Q: The target is a lipocalin-like domain-containing protein from Flavobacteriales: MKISATKIKTLQVLLLLTCSLLSLSCDNNQKRTEIKQELLTGSWKDTSPSALHFTLFNDGTARSDNMKTLLYKNWSVKGNQITFTVESIGNGTSSTDKITYIVEKLTDKEMVLRSGESIYKYKKK

The starting design is a 77-residue minibinder: MSRFEELLEKAKKPDTKPDKVTKEEFDKIVEEAEKEGYFVIPIPVPSEDPNAPLYKLFVRKDGEPLDIIYIRVRVLN

Co-folded model of the target and the binder:
Amino acid sequence: MKISATKIKTLQVLLLLTCSLLSLSCDNNQKRTEIKQELLTGSWKDTSPSALHFTLFNDGTARSDNMKTLLYKNWSVKGNQITFTVESIGNGTSSTDKITYIVEKLTDKEMVLRSGESIYKYKKK
Amino acid sequence: MSRFEELLEKAKKPDTKPDKVTKEEFDKIVEEAEKEGYFVIPIPVPSEDPNAPLYKLFVRKDGEPLDIIYIRVRVLN
């Protein structure tokens, strides 16, 4: 294994963690075809500049936490994908879209969604 | 006040309706928004007027909430 010469403060290579630990963890849950809904419910802070924060409820409804013009209304999961229903509001007009993302990572504290080349990262509050 | 700023203010009122503009006017509005520091994404919206398709513009300036402007763009000038 090669080590880049940079910043290694004291924490070293021993990156350790690596393969063995990964094996232990992976046994557990990396099924791409099933997402545990219990991990999805709750409030999520969008860490991107878009700052689209939302709360997902266990009955499949959703709420936007910091926007009045782009409203998350519902969510659902099928396989490794989450679909949001989103309402856009402006000048007496509204429209509704369904937007589907691939769930690339989901833990009790972090979620990563992908749409094409775009990646969206969230932290649970 | 720029044309973009006028449209943005109208978009915040519930009793307004989308302006109808030419493609040239539309391009200039987007250019004005970008010069004023807004990020702009136009998205087509299904509508019943084939001569003036409807778009929604997602507009956002750093540190401000997202706003949405609905606007129609004429097919013929």

Where do they meet?

A: The binder's second and third strands lie against target strand residues, including Leu70, Ser88, Ser95 and Asp97, and loops bearing Ser50, Met67, Thr69 and Asn91. Every structure and outcome here reflects a computed picture of the interface, not an experiment.

Q: The first step is K13E/D67P. Binder loop residue Lys13 grazes target Asn91 and Gly92, and third-strand Asp67 grazes target Thr69. What does this do to affinity?

A: It sharply reduces predicted affinity, leaving no reliable pose. Proline may disrupt the strand, though the charge reversal could also matter.

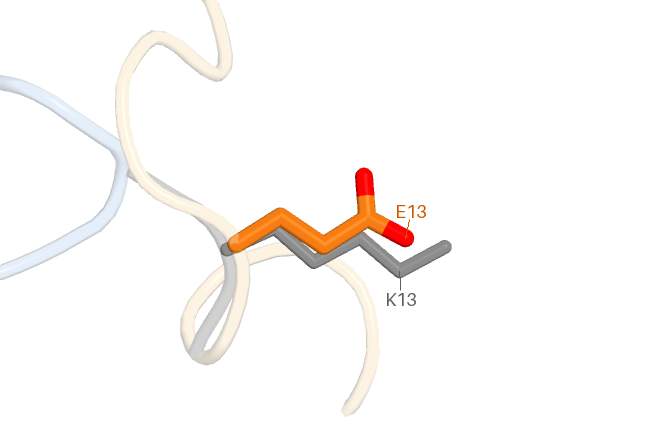
K13E is overlaid on the parent's pose, old side chain gray and new orange, with no target residue (otherwise blue) near enough to draw. Dashes in these pictures mark polar contacts in a single prediction; the text goes by what most predictions agree on, which may be fewer bonds.

Q: The binder's first-strand Ile41 has no steady contact, while its third-strand Tyr70 lies along target Ile89 to Ser95, hydrogen bonding to Ser88, Asn91 and Ser95. Would I41P/Y70F compromise the hold?

A: Yes, severely, and the prediction settles on no placement. Either a distorted strand or the missing hydroxyl could be responsible.

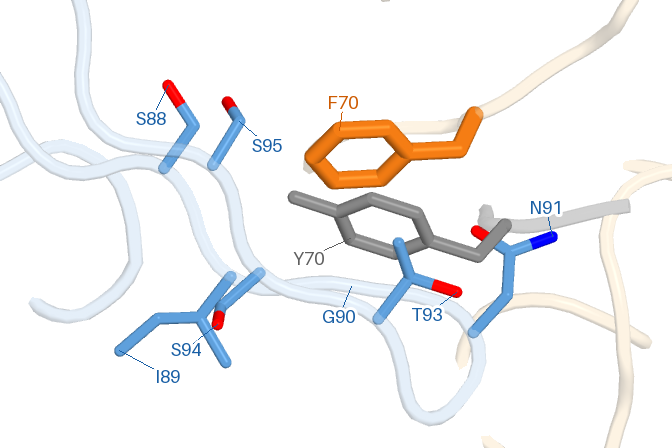
Y70F is shown with target Ser88 to Asn91 and Thr93 to Ser95.

Q: Binder Ile68, in the third strand, rests on target Thr69 and Ser88. Would I68F bind any differently from the parent?

A: Yes, it is predicted to bind this time much more weakly. With no dependable pose, contacts cannot explain why.

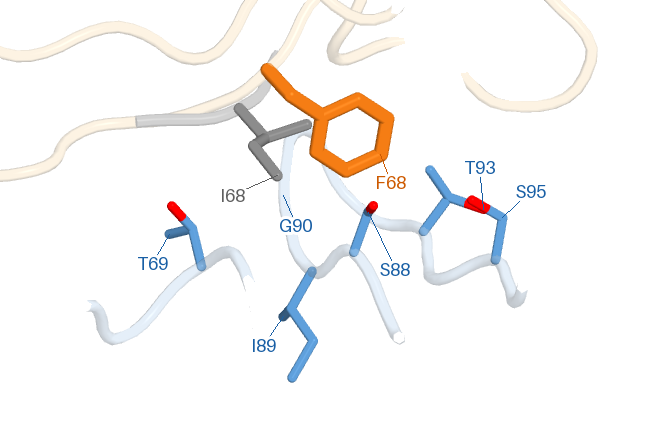
I68F appears with target residues including Thr69, Ser88 and Ile89.

Q: Binder loop residue Val45 skims target Ser95, second-strand Phe58 meets target Leu70, and third-strand Leu66 meets target Met67 and Leu70. I need something at least as good as the parent. Does V45I/F58Y/L66I clear that bar?

A: No, it is predicted to fall far short, with no clear docking. A hydroxyl or altered branching may upset the nonpolar packing.

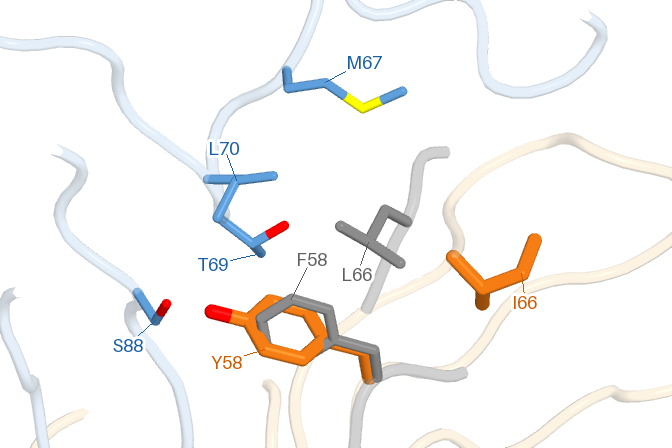
F58Y and L66I are overlaid on the parent's pose beside target Met67, Thr69, Leu70 and Ser88.

Q: Binder loop residue Lys17 brushes target Asn91, and third-strand Pro65 brushes target Met67. Is binding preserved in K17P/P65D?

A: No, predicted binding is reduced. Binder Pro17 still brushes Asn91, and Asp65 gains packing and a hydrogen bond to the backbone of target Lys68. However, binder Tyr70 loses contacts with target Ser88, Thr93 and Ser94, which may outweigh the gains.

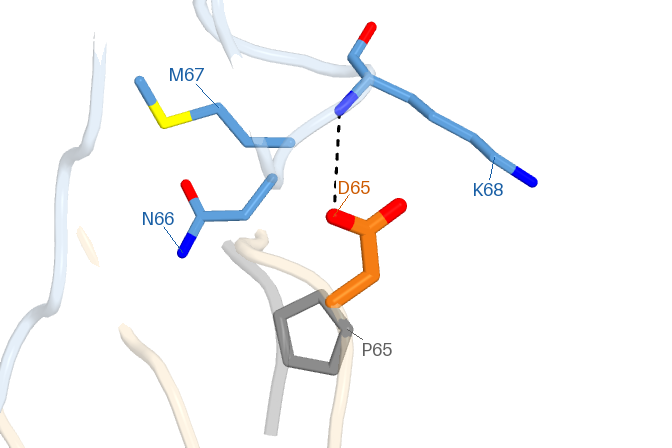
P65D is shown with target Asn66, Met67 and Lys68.

Q: Binder loop residue Thr16 skims target Asn91 and Gly92, and second-strand Arg60 hydrogen bonds to target Ser50's backbone. By your best estimate, does T16S/R60M strengthen, weaken or preserve binding?

A: It strengthens predicted binding and becomes the parent. Ser16 hydrogen bonds to target Asn91, and Met60 rests against target Ser50. Binder Phe58 gains target Leu52 and Met67, while binder Leu66 loses contacts. Either substitution could drive the improvement.

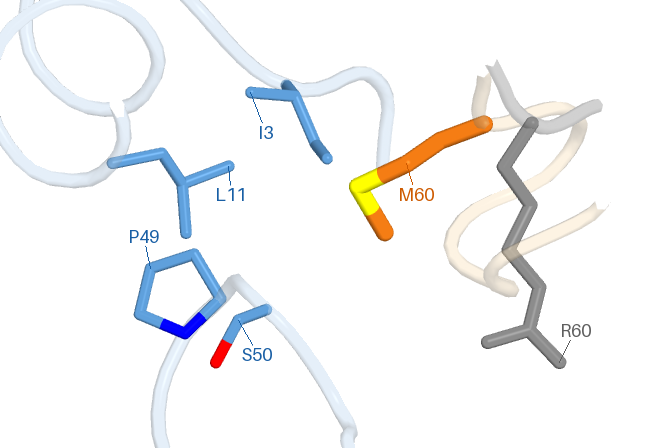
R60M is shown with target Ile3, Leu11, Pro49 and Ser50, the old binder overlaid on the new pose.

Q: What does S16D do to affinity, given that serine's bond to target Asn91?

A: Computed affinity drops steeply. Asp16 contacts target Asn91 and forms a backbone bond with Gly92, but the hydroxyl's bond is gone. Aspartate probably cannot replace that donor.

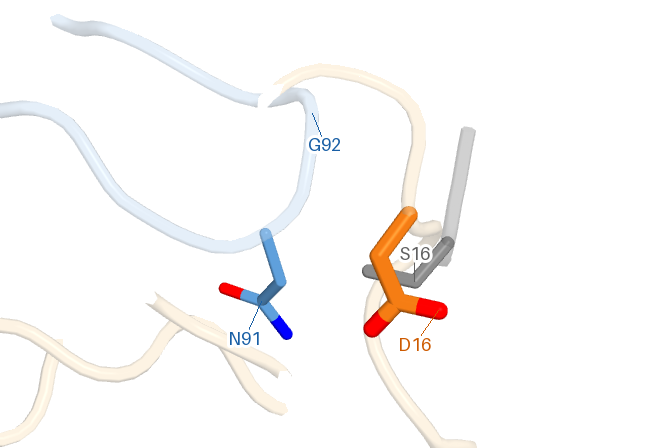
S16D appears beside target Asn91 and Gly92.

Q: Binder Lys13 and Lys17 lightly touch the target's Asn91 loop, and first-strand Phe39 has no stable partner. Would K13N/K17R/F39E compromise the hold?

A: Unlikely; the modelled hold tightens, making this the parent. Asn13 and Arg17 remain peripheral, while Glu39 forms a salt bridge with target Lys9. That pairing may help, but no variant isolates it.

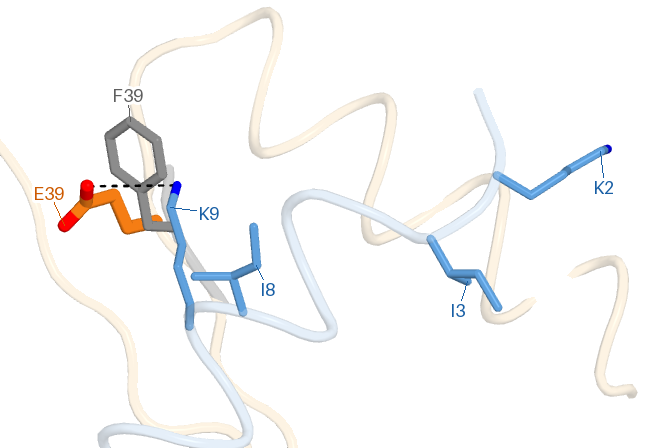
F39E is shown with target Lys2, Ile3, Ile8 and Lys9.

Q: The binder's first-strand Ile43 sits against target Val13 and Leu17, and its Tyr70 still bonds to target Ser88, Asn91 and Ser95. Would I43Q/Y70F bind any differently?

A: Essentially no differently, by prediction, so the parent stays. Gln43 only grazes target Asp97. Phe70 loses the serine bonds but keeps the packing and the backbone bond to target Asn91. The ring seems to matter more than the hydroxyl, which casts suspicion on I41P earlier.

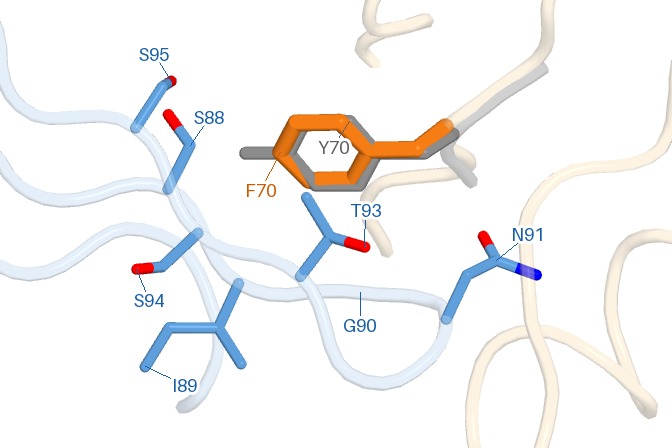
Y70F appears with target Ser88 to Asn91 and Thr93 to Ser95.

Q: Binder Phe58 nestles against target Leu52, Met67 and Leu70. Does F58G at least match the parent?

A: No, it falls far short in the prediction, without a credible pose. Glycine presumably leaves that hydrophobic patch uncovered.

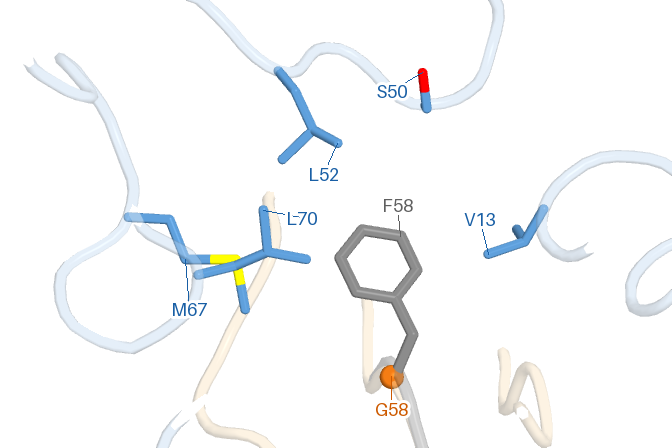
F58G is overlaid on the parent's pose near target Val13, Ser50, Leu52, Met67 and Leu70.

Q: Is binding preserved with F58M at that same patch?

A: No, predicted binding is greatly reduced and the placement uncertain. Methionine is nonpolar too, so the ring's shape and rigidity probably count.

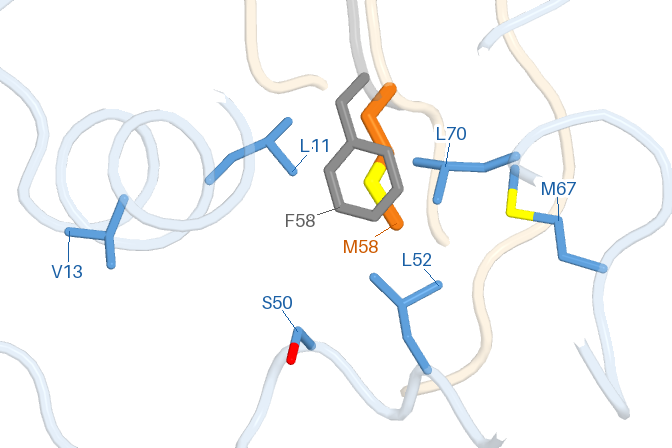
F58M is shown with target residues including Leu52, Met67 and Leu70.

Q: What is your estimate for S16H, which replaces the serine bonded to target Asn91?

A: Binding is expected to weaken greatly. His16 merely skims target Asn91 and Gly92, and binder Pro18 and Tyr70 lose their packing against Asn91. This spot seems to suit a small hydroxyl side chain.

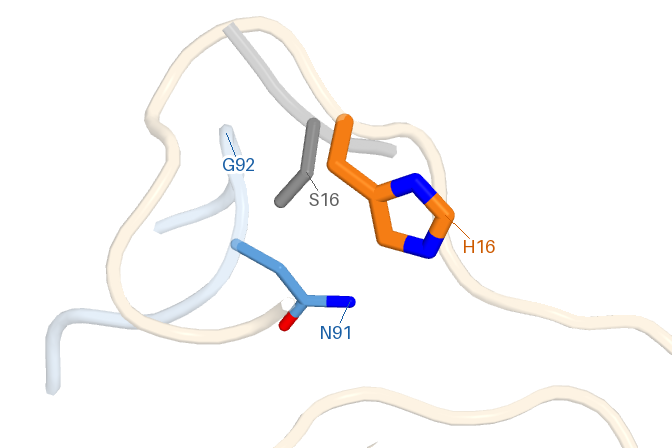
S16H appears beside target Asn91 and Gly92.

Q: Binder Glu34, in the second helix, hydrogen bonds to target Thr6, Phe58 covers the hydrophobic patch, and third-strand Ile69 grazes target Asn91. What does E34K/F58K/I69L do to affinity?

A: Predicted affinity plunges, and no trustworthy pose emerges. A charge replacing the ring is a plausible cause, though the other substitutions may contribute.

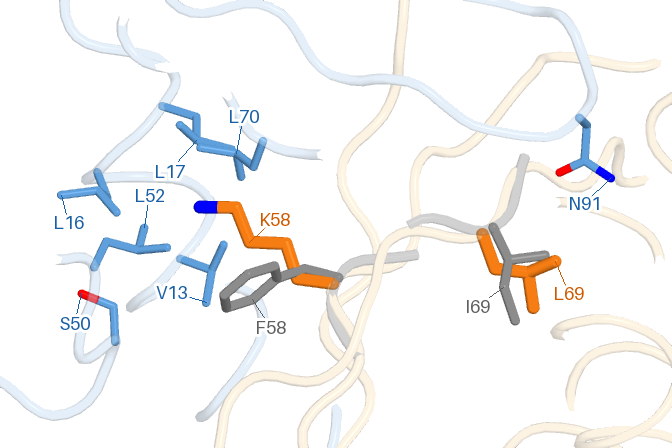
F58K and I69L are overlaid on the parent's pose near target residues including Leu52, Leu70 and Asn91.

Q: The binder's second-helix Val30 makes no lasting contact, and its Ile43 meets target Val13 and Leu17. Would V30K/I43Y compromise the hold?

A: Yes, badly, as modelled. Neither new residue steadily engages the target, and binder Phe58's neighbors on the third strand, Ile68 and Tyr70, lose packing against target Ser88 and Ser95, respectively. Lost nonpolar contact or a disturbed binder fold could explain it.

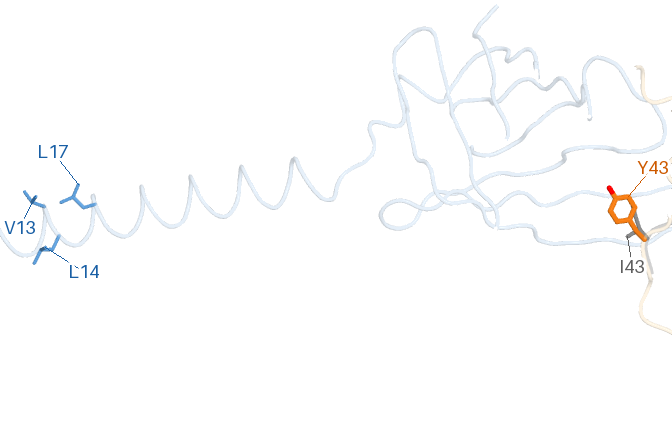
I43Y is shown with target Val13, Leu14 and Leu17.

Q: Binder Ile68 now touches target Met67, Thr69, Ser88 and Ile89. Would I68F bind any differently from this parent?

A: Yes, more strongly by prediction, and it is carried forward. Phe68 keeps target Met67, Thr69 and Ser88 and trades Ile89 for Leu70. The same substitution fares far worse in the starting design, so the intervening changes probably position the binder to accommodate the ring.

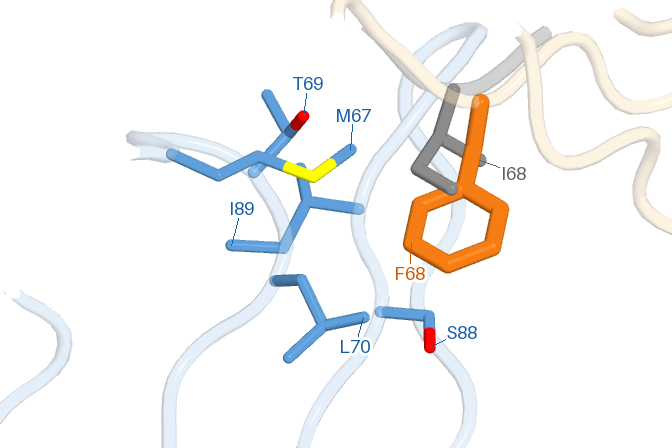
I68F appears with target Met67, Thr69, Leu70, Ser88 and Ile89.

Q: Binder Asp67 now hydrogen bonds to target Thr69. Is D67M at least as good as the parent?

A: No, it is predicted to fall short. The methionine only brushes target Met67 and Thr69, and binder Ala11 and Ser16 lose their bonds to target Asn91. Aspartate's polar contact may help keep the binder aligned.

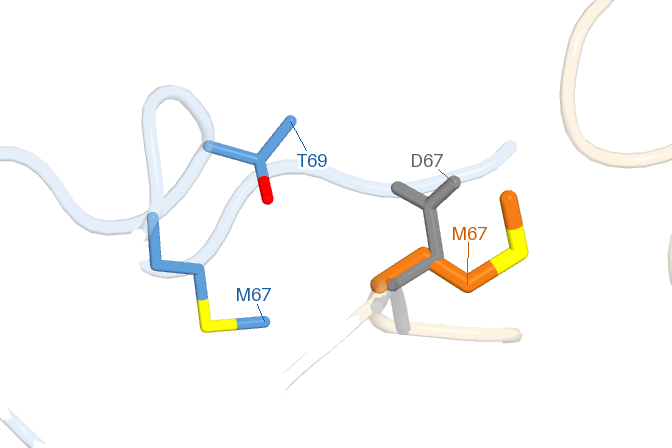
D67M is shown with target Met67 and Thr69, the old binder overlaid on the new pose.

Q: Which design comes out best?

A: The one carrying K13N/T16S/K17R/F39E/R60M/I68F, which has a confidently modelled interface and is predicted to bind far better than the start: MSRFEELLEKAKNPDSRPDKVTKEEFDKIVEEAEKEGYEVIPIPVPSEDPNAPLYKLFVMKDGEPLDFIYIRVRVLN

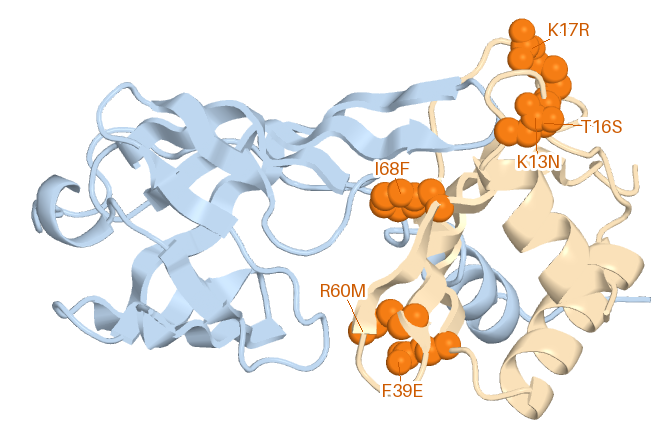
The final complex shows the target in pale blue and the binder in pale orange, with substituted side chains as orange spheres.

Q: What does this target want from a binder?

A: The predictions favor three aromatic binder residues: Phe58 against target Leu52 and Met67, a ring at position 70 along target Ser88 to Ser94, and, given the other retained substitutions, Phe68 against target Met67, Thr69 and Leu70. Binder Met60 and Pro65 add packing against the target's Ser50 loop.

Polar contacts surround them. Binder Ser16 and the backbones of Ala11 and Tyr70 bond to target Asn91, binder Asp67 bonds to target Thr69, and binder Lys56, never varied, pairs with target Asp97.

On the binder, the predictions disfavor replacing Phe58, putting charge or bulk at position 16, and giving up the polar side chain at 67. Prolines introduced into strands also look risky, although they appear only alongside other substitutions.